The site on this target, a 4'-phosphopantetheinyl transferase domain-containing protein from Liquorilactobacillus, is a largely helical surface where leucines, an isoleucine and a phenylalanine lie among charged and polar side chains. A binder has to cover the oily patches while compensating any polar groups it cuts off from water.

Target sequence: MPLKVGVDLVTTARVKPLIDNQLAGFLQQFTANEQLEAAHCHDELLYFTERFAAKEAVLKSLNILIKREFFVEIETLNNGFGKPVPHISGSVKEIFTGKKLQQLDLSLSYENGFVIAIAVVN

Starting antibody Fv: VH: EVQLVESGGGLVKPGGSLRLSCAASGFFFNLYIMHWVRQAPGKGLEWVSSIDPNGTNTYYADSVKGRFTISRDNSGNSLFLQMNSLRVEDTAVYYCARGVYLSPGSSDGDSILNWGQGTLVTVSS VL: QSVLTQTPSASGTPGQRVTISCSGSRSNIGSHSVYWFQQFPGAAPQLLIYRNNERDSGVPARFSGSKSDTSASLAISGLRSEDEAHYYCAAQDSSSNSVVFGGGTKVTVL

The two are predicted to dock like this:
Amino acid sequence: MPLKVGVDLVTTARVKPLIDNQLAGFLQQFTANEQLEAAHCHDELLYFTERFAAKEAVLKSLNILIKREFFVEIETLNNGFGKPVPHISGSVKEIFTGKKLQQLDLSLSYENGFVIAIAVVN
Amino acid sequence: EVQLVESGGGLVKPGGSLRLSCAASGFFFNLYIMHWVRQAPGKGLEWVSSIDPNGTNTYYADSVKGRFTISRDNSGNSLFLQMNSLRVEDTAVYYCARGVYLSPGSSDGDSILNWGQGTLVTVSS
Amino acid sequence: QSVLTQTPSASGTPGQRVTISCSGSRSNIGSHSVYWFQQFPGAAPQLLIYRNNERDSGVPARFSGSKSDTSASLAISGLRSEDEAHYYCAAQDSSSNSVVFGGGTKVTVL
Repeated sequence: MPLKVGVDLVTTARVKPLIDNQLAGFLQQFTANEQLEAAHCHDELLYFTERFAAKEAVLKSLNILIKREFFVEIETLNNGFGKPVPHISGSVKEIFTGKKLQQLDLSLSYENGFVIAIAVVN
Repeated sequence: EVQLVESGGGLVKPGGSLRLSCAASGFFFNLYIMHWVRQAPGKGLEWVSSIDPNGTNTYYADSVKGRFTISRDNSGNSLFLQMNSLRVEDTAVYYCARGVYLSPGSSDGDSILNWGQGTLVTVSS
Repeated sequence: QSVLTQTPSASGTPGQRVTISCSGSRSNIGSHSVYWFQQFPGAAPQLLIYRNNERDSGVPARFSGSKSDTSASLAISGLRSEDEAHYYCAAQDSSSNSVVFGGGTKVTVL
């Protein structure tokens, strides 16, 4: 059974002006739970950069054209151990189910202002 | 490391005016709904006013409508409350508060997560 | 009179469980998340519980929140002397486009 992988690399420097100017309806791309989790984070810019990268990585793993209206359908929250756990809904979920996929996992890493997100679907 | 620091409180006669300020730091100010909440001496908390992240929508308690004006300067990380036609019953500690702006259609409404230290406004002849 | 109704006081001895109730309506607690704040004398309020039952960072596990229909509760298990404070519930009210508070409950540790 072949795995499908999506990877995205995003800098905090790219995301900061999106926040500063609220470009492309920035907040509307994040779920209420993500927005609330961001408000409790020490490094808010890193948090948004990670979720932005996660949304893009998931779409790439599904071979879906990256559109901002899909971003709110891809939610990543920290579990009780601090691990980011992805959840999908709406149109993205329908595509995932239609491709007969059953598992989605995500890994995030950052260093020196660079965030990498890797999404794996099976 | 969210910090909210109010200033501008003081003693004023009935019918007078005061302008409160709140300096914000430690977060992206333009992403959050901001509130003013007051507490009269020995009394409970009373919501006064709120302003959306981009400043387009403002909300007021009935007791202050027409007299108070909330505003924000996102480039200067500052929240303001212009208080006109002050009354003795406006005497309170005024708190600046940060909330998460939840999208229209969400069943989770506005929240309050962080409070400043407050600034005392005394309206007395 | 506050929009949300809290009893004005509650008390217990160390180690006991104290429960604070907060009553509202369909336009506030019935439709929106409940928040709880703790306020010590001379200090600003501090967030204790958000989204009905989520503890803020650093809040001890002996604090818990719950919500049912148009009412909410804050429970303090294993009451300690440092829990003596005022406690306020709050929620958004969709009928008035505002934040509404309870009148506050003073918790006394005997």

Residues are numbered sequentially along each chain, not by an antibody numbering scheme. None of these binders has been made or assayed, so all structures and binding effects are predictions.

At the start, heavy-chain CDR-H1 lies against target I19, E44 and their neighbors, while CDR-H3 and light-chain residues in and around CDR-L2 cover the helix from target A32 to H40. Each variant is built on, and compared with, the best design so far, called the incumbent.

Heavy-chain F28Y, in CDR-H1, is likely beneficial for binding relative to the starting design. The phenylalanine packs against target K16, I19, E44 and L45. Tyrosine keeps the last three contacts and the backbone hydrogen bond to E44, and adds hydrogen bonds to K16 and D20. It appears to suit a spot where a nonpolar patch has a charged rim within reach of a hydroxyl. Nearby, heavy-chain N30 trades its bonds with the target backbone for one to the D20 side chain, and heavy-chain P53 settles against target L23. This variant becomes the incumbent.

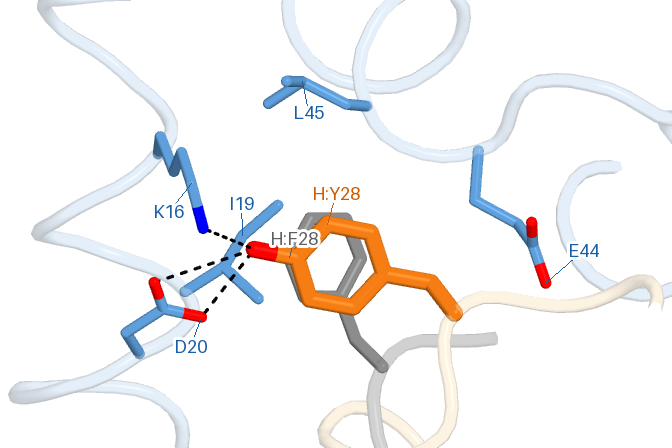
Heavy-chain F28Y beside target K16, I19, D20, E44 and L45, with the old side chain in gray, the new one in orange and target residues in blue. Throughout, dashed lines are the polar contacts of just the one model drawn; some don't hold up in repeat predictions, and the text doesn't count them.

Introducing heavy-chain F27R, one position earlier, is predicted to impair binding severely. F27 only grazes target E44, whereas arginine forms a salt bridge with target D43. However, heavy-chain Y28 loses its hydrogen bonds to target K16, D20 and E44. The phenylalanine may help shape the loop, a role for which a new charge pair would be poor compensation.

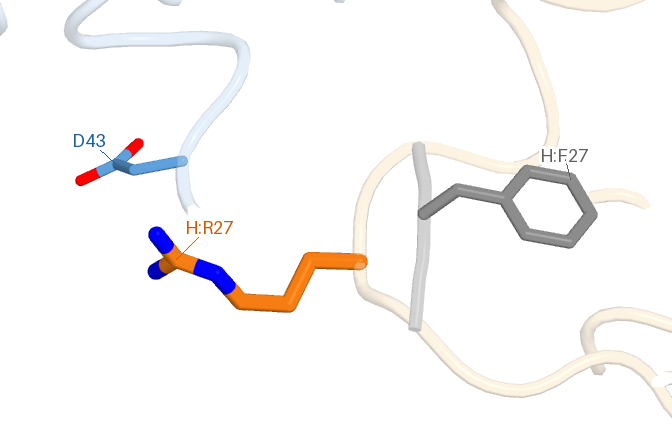
Heavy-chain F27R near target D43, with the old binder superimposed on the new pose.

In simulations of the complex, the variant combining heavy-chain Y28F, D108E, D110I and S111E is predicted to bind less favorably than the incumbent. Phenylalanine gives up the hydrogen bonds to target K16 and D20, and heavy-chain N30 returns to its original backbone partners. The CDR-H3 mutations add little, as E108 and E111 only brush target L36 and I110 makes no lasting contact. The missing hydroxyl is a plausible cause, though this variant cannot separate it from the other mutations.

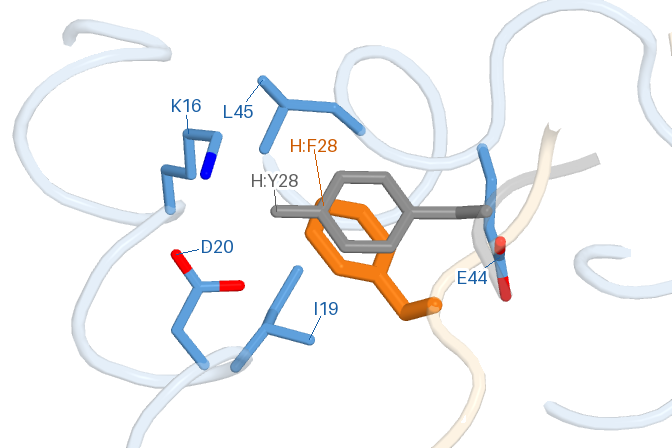
Heavy-chain Y28F with target K16, I19, D20, E44 and L45.

Heavy-chain F27D is likely to be strongly detrimental to binding. The marginal contact of F27 with target E44 gives way to a complex that cannot be modelled reliably. Aspartate could be repelled by target D43 and E44, but since arginine also fares badly, loss of the ring's support for the loop is the simpler shared explanation.

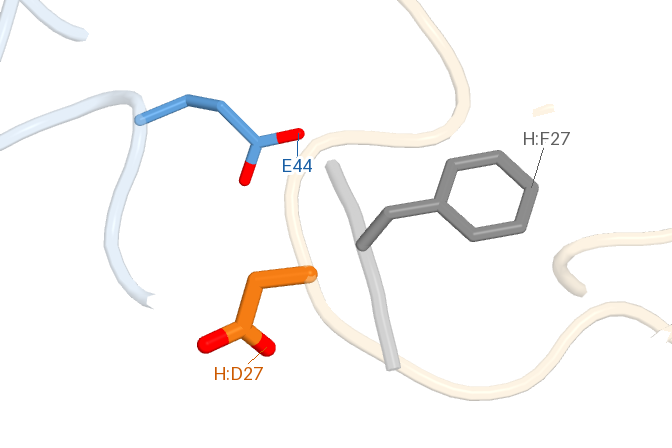
Heavy-chain F27D near target E44, with the variant placed on the incumbent's pose.

When introduced into CDR-H3, heavy-chain L113I greatly weakens predicted binding. In the incumbent, leucine just reaches target A39, and isoleucine lightly touches both A39 and H40. Farther away, heavy-chain Y28 loses its packing on target E44 and L45. The local contacts do not explain so large an effect, although branching next to the backbone might alter how the loop sits.

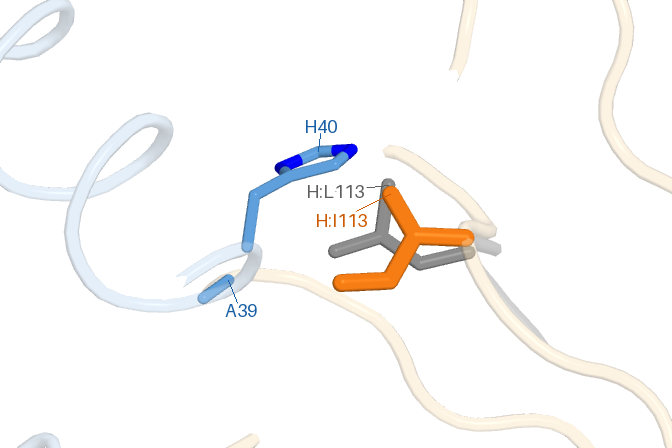
Heavy-chain L113I beside target A39 and H40.

The variant carrying heavy-chain N30H, L102A, S103L and D110S is computed to bind far less favorably than the incumbent. Histidine replaces the hydrogen bond to target D20 with one to the I19 backbone, and packs on I19 and Q22. Alanine loses the packing of L102 on target A32 and Q35, L103 only skims Q28, and position 110 stays out of steady contact. Heavy-chain Y28 also loses its bonds to target K16 and D20. With both loops disturbed, no single mutation can be blamed.

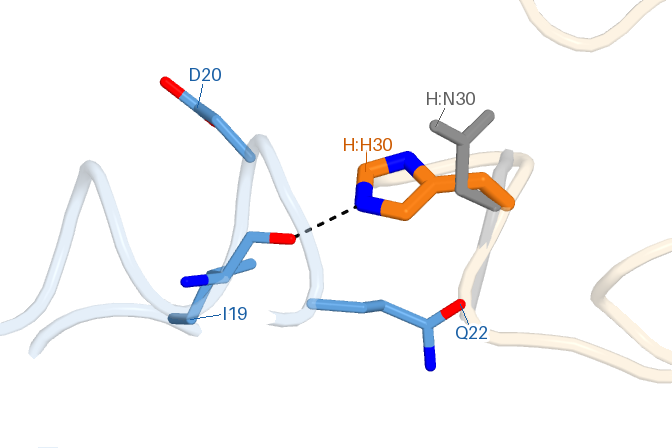
Heavy-chain N30H with target I19, D20 and Q22, the old binder overlaid on the new pose.

Light-chain R51K, in CDR-L2, is likely about neutral for binding. Both side chains hydrogen-bond to target N33 and pack on L36. A long aliphatic stem ending in a donor appears sufficient here, and the incumbent keeps its arginine.

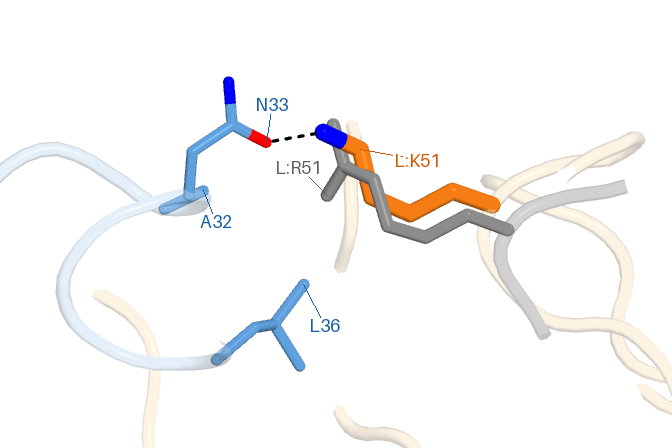
Light-chain R51K with target A32, N33 and L36.

Placing heavy-chain S106N in CDR-H3 impairs predicted binding. Serine and asparagine alike make only glancing contact with target A32, so the larger amide finds no new partner. The contacts offer no clear reason for the loss.

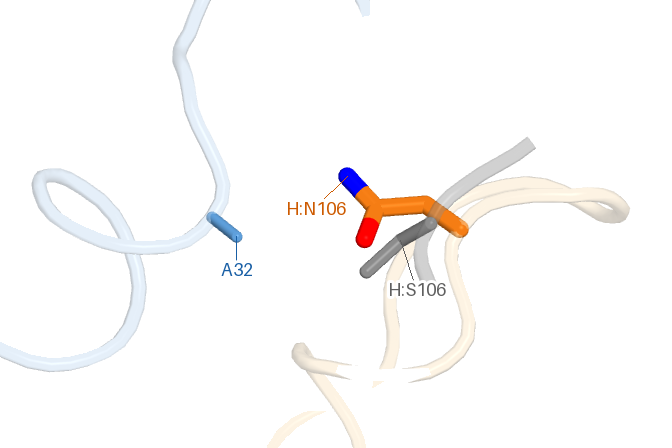
Heavy-chain S106N near target A32.

From simulations, the heavy-chain N30D variant is expected to bind much less favorably than the incumbent. N30 hydrogen-bonds to target D20, whereas the aspartate variant has no dependable binding pose. Although almost identical in shape, aspartate lacks the amide donor and would set one negative charge against another, which probably accounts for the result.

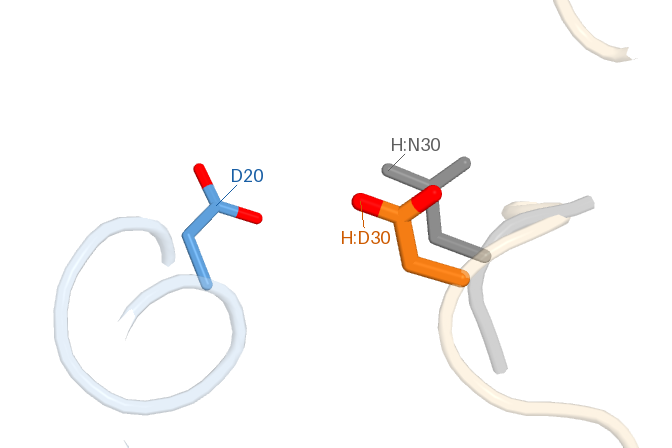
Heavy-chain N30D beside target D20.

Heavy-chain L31F, also in CDR-H1, is expected to be highly detrimental to binding. Leucine nestles among target I19, E44 and F48, but with phenylalanine the position of the antibody becomes uncertain. Both side chains are hydrophobic, which suggests that the wider, rigid ring does not fit the available space.

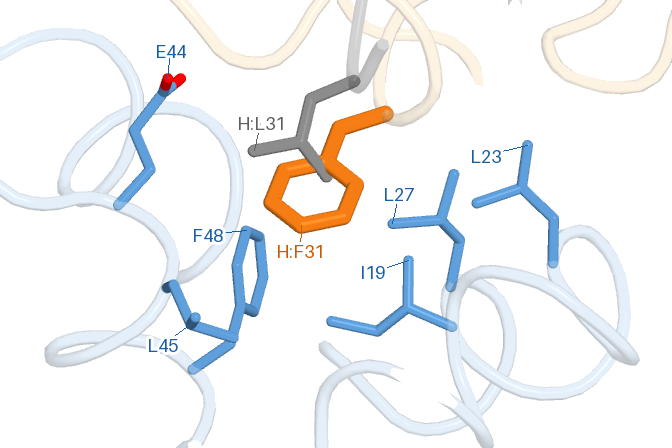
Heavy-chain L31F among target I19, L23, L27, E44, L45 and F48.

Introduced together, heavy-chain N30K, Y101W, P104S and S111L improve predicted binding. Lysine turns the hydrogen bond with target D20 into a salt bridge and packs against that residue. Y101 only brushes target A24, L27 and Q35, while the larger tryptophan rests on L23 and A24. Neither S104 nor L111 makes steady contact in this model, and heavy-chain R98 loses a salt bridge to target E44. Charge pairing and added nonpolar cover are both reasonable explanations, but neither is isolated. All four mutations pass into the new incumbent.

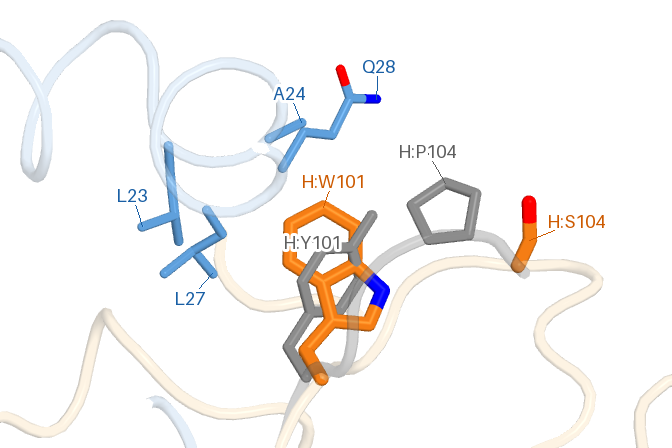
Heavy-chain Y101W and P104S with target L23, A24, L27 and Q28.

With heavy-chain Y28F alone, the modelled complex is less favorable than the incumbent's. The ring still packs on target I19 and E44, but loses L45 along with the hydrogen bonds to K16 and D20. Heavy-chain K30 and L31 also lose packing on target D20 and F48, respectively. This single reversal supports the view that the hydroxyl matters, perhaps by seating the neighboring residues as well.

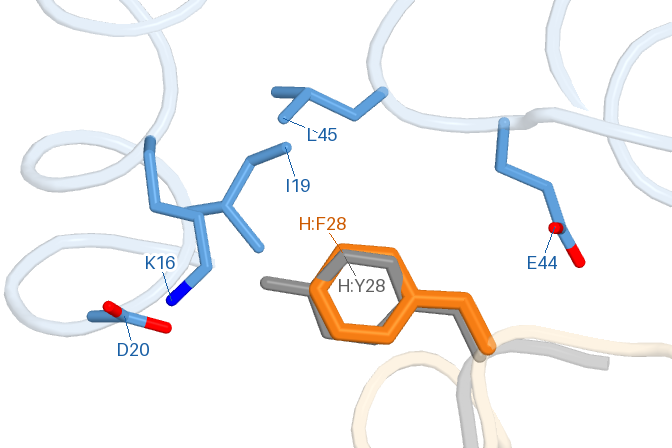
Heavy-chain Y28F beside target K16, I19, D20, E44 and L45.

Heavy-chain K30R is likely to leave binding much as it is in the incumbent. In place of lysine's salt bridge with target D20, arginine bonds to the D20 backbone and packs on D20 and L23. Light-chain R51 and D56 lose their hydrogen bonds to target N33 and H40. Either long, basic side chain seems acceptable, so the salt bridge itself may be replaceable. Lysine is retained.

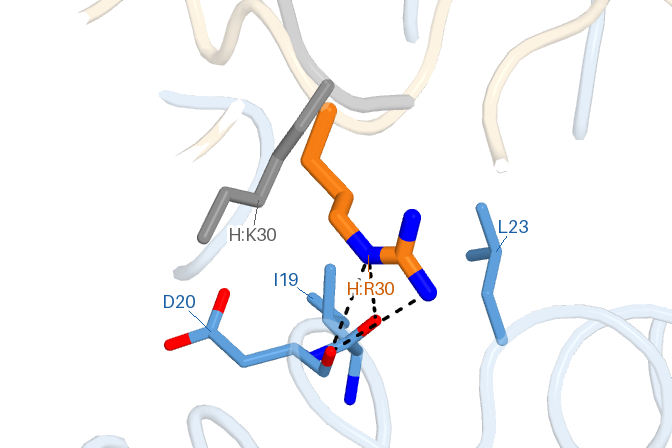
Heavy-chain K30R with target I19, D20 and L23.

Introducing light-chain Q92Y, in CDR-L3, improves predicted binding. Neither glutamine nor tyrosine is in steady contact with the target, but heavy-chain R98 regains its salt bridge to target E44. The effect is presumably indirect, perhaps through support of the neighboring CDR-H3, though the contacts do not show how. This variant takes over as the incumbent.

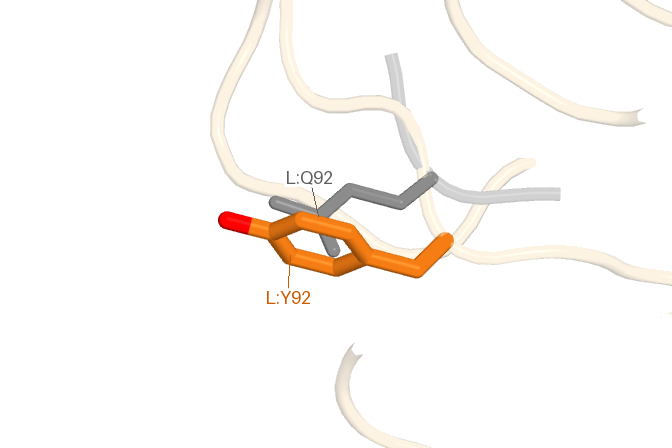
Light-chain Q92Y, with no target residue close enough to be drawn.

In simulations, the variant with heavy-chain Y32F, V100P and L113S plus light-chain Y50F is predicted to bind far less favorably than the incumbent. Before mutation, heavy-chain Y32 packs on target A39 and E44 and hydrogen-bonds to E44, heavy-chain V100 covers target Q35 and L36, and the other two lean on target H40. Afterward, no trustworthy pose emerges. The variant removes two hydroxyls, constrains the CDR-H3 backbone and shrinks a hydrophobic side chain, any of which could contribute.

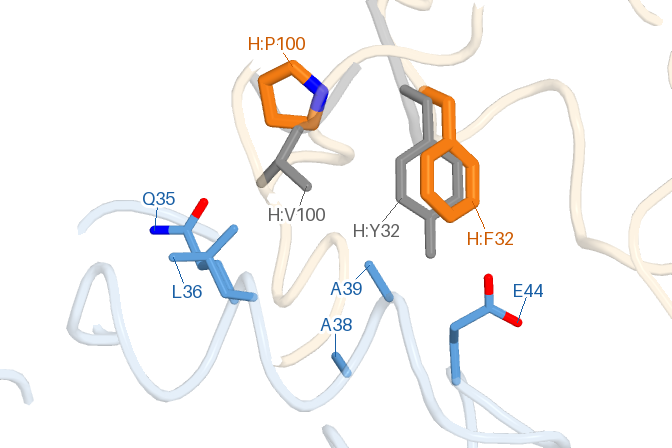
Heavy-chain V100P and Y32F near target Q35, L36, A38, A39 and E44, with the variant placed on the incumbent's pose.

Heavy-chain L31R is likely very detrimental to binding. Leucine packs on target I19, E44 and F48. Arginine keeps F48, reaches L23 and L27, bonds to the Q35 backbone and forms a salt bridge with E44. Meanwhile, heavy-chain Y28 loses its bonds to target K16 and D20, and heavy-chain P53 leaves target L23. As with phenylalanine, a larger side chain seems to unsettle the fit, and partly burying a charge may add to the cost.

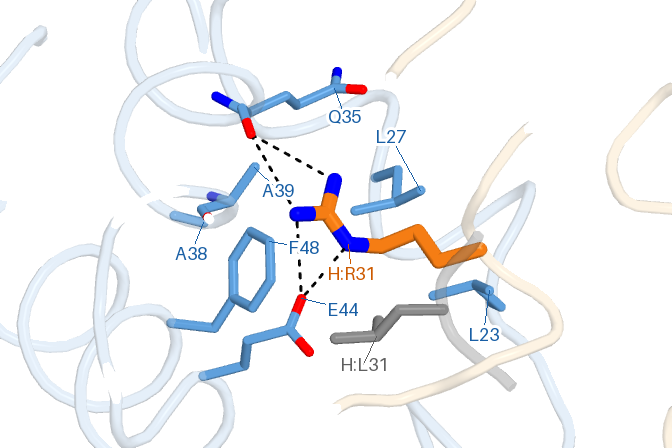
Heavy-chain L31R among target L23, L27, Q35, A38, A39, E44 and F48.

When introduced into the incumbent, heavy-chain Y28R sharply impairs predicted binding. Of tyrosine's contacts with target K16, I19, D20, E44 and L45, arginine retains only the packing on L45. Heavy-chain K30 and L31 again lose packing on target D20 and F48. Arginine can donate hydrogen bonds, but apparently cannot replace a ring that both fills the site and positions a polar tip.

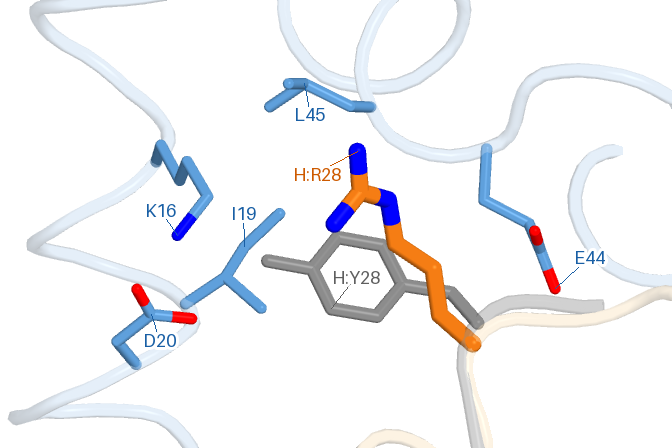
Heavy-chain Y28R with target K16, I19, D20, E44 and L45.

The best design overall carries heavy-chain F28Y, N30K, Y101W, P104S and S111L with light-chain Q92Y. It has a confidently modelled interface and is predicted to bind far better than the starting antibody.

Final sequence: VH: EVQLVESGGGLVKPGGSLRLSCAASGFYFKLYIMHWVRQAPGKGLEWVSSIDPNGTNTYYADSVKGRFTISRDNSGNSLFLQMNSLRVEDTAVYYCARGVWLSSGSSDGDLILNWGQGTLVTVSS VL: QSVLTQTPSASGTPGQRVTISCSGSRSNIGSHSVYWFQQFPGAAPQLLIYRNNERDSGVPARFSGSKSDTSASLAISGLRSEDEAHYYCAAYDSSSNSVVFGGGTKVTVL

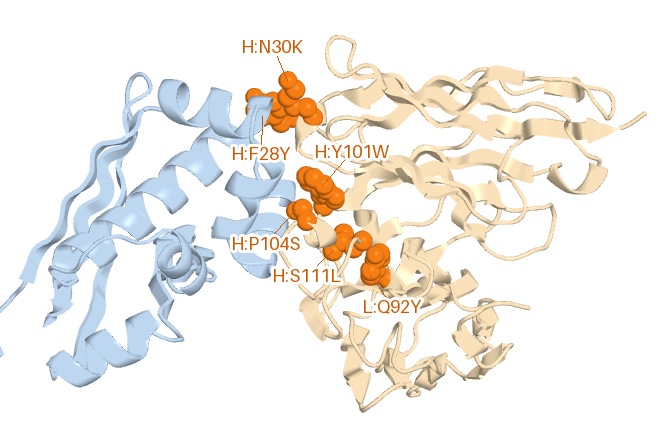
The final complex, with the target in pale blue, the binder in pale orange and side chains that differ from the start as orange spheres.

The predictions favor a closely fitted CDR-H1. Heavy-chain position 28 does best with tyrosine, whose ring covers target I19, E44 and L45 while its hydroxyl reaches K16 and D20. Heavy-chain position 30 suits lysine or arginine opposite target D20, and heavy-chain position 31 suits leucine against target I19 and F48. Heavy-chain F27 is worth keeping despite its slight contact, as is light-chain Y92 despite having no steady one.

The rest of the modelled interface rests on positions mostly not tested alone. Heavy-chain Y32 and R98 give target E44 a hydrogen bond and a counter-charge. Nonpolar heavy-chain W101 covers target L23 and A24, while heavy-chain V100, L102 and, in the final model, L111 gather around target L36. Heavy-chain L113 and light-chain Y50 and D56 engage target H40, and light-chain position 51 accepts either arginine or lysine beside target N33.

On the heavy chain, the predictions disfavor a charge at position 27, aspartate at 30, bulkier side chains at 31, asparagine at 106 and isoleucine at 113. They also warn against buying a new salt bridge at the expense of the hydrogen bonds made by heavy-chain Y28.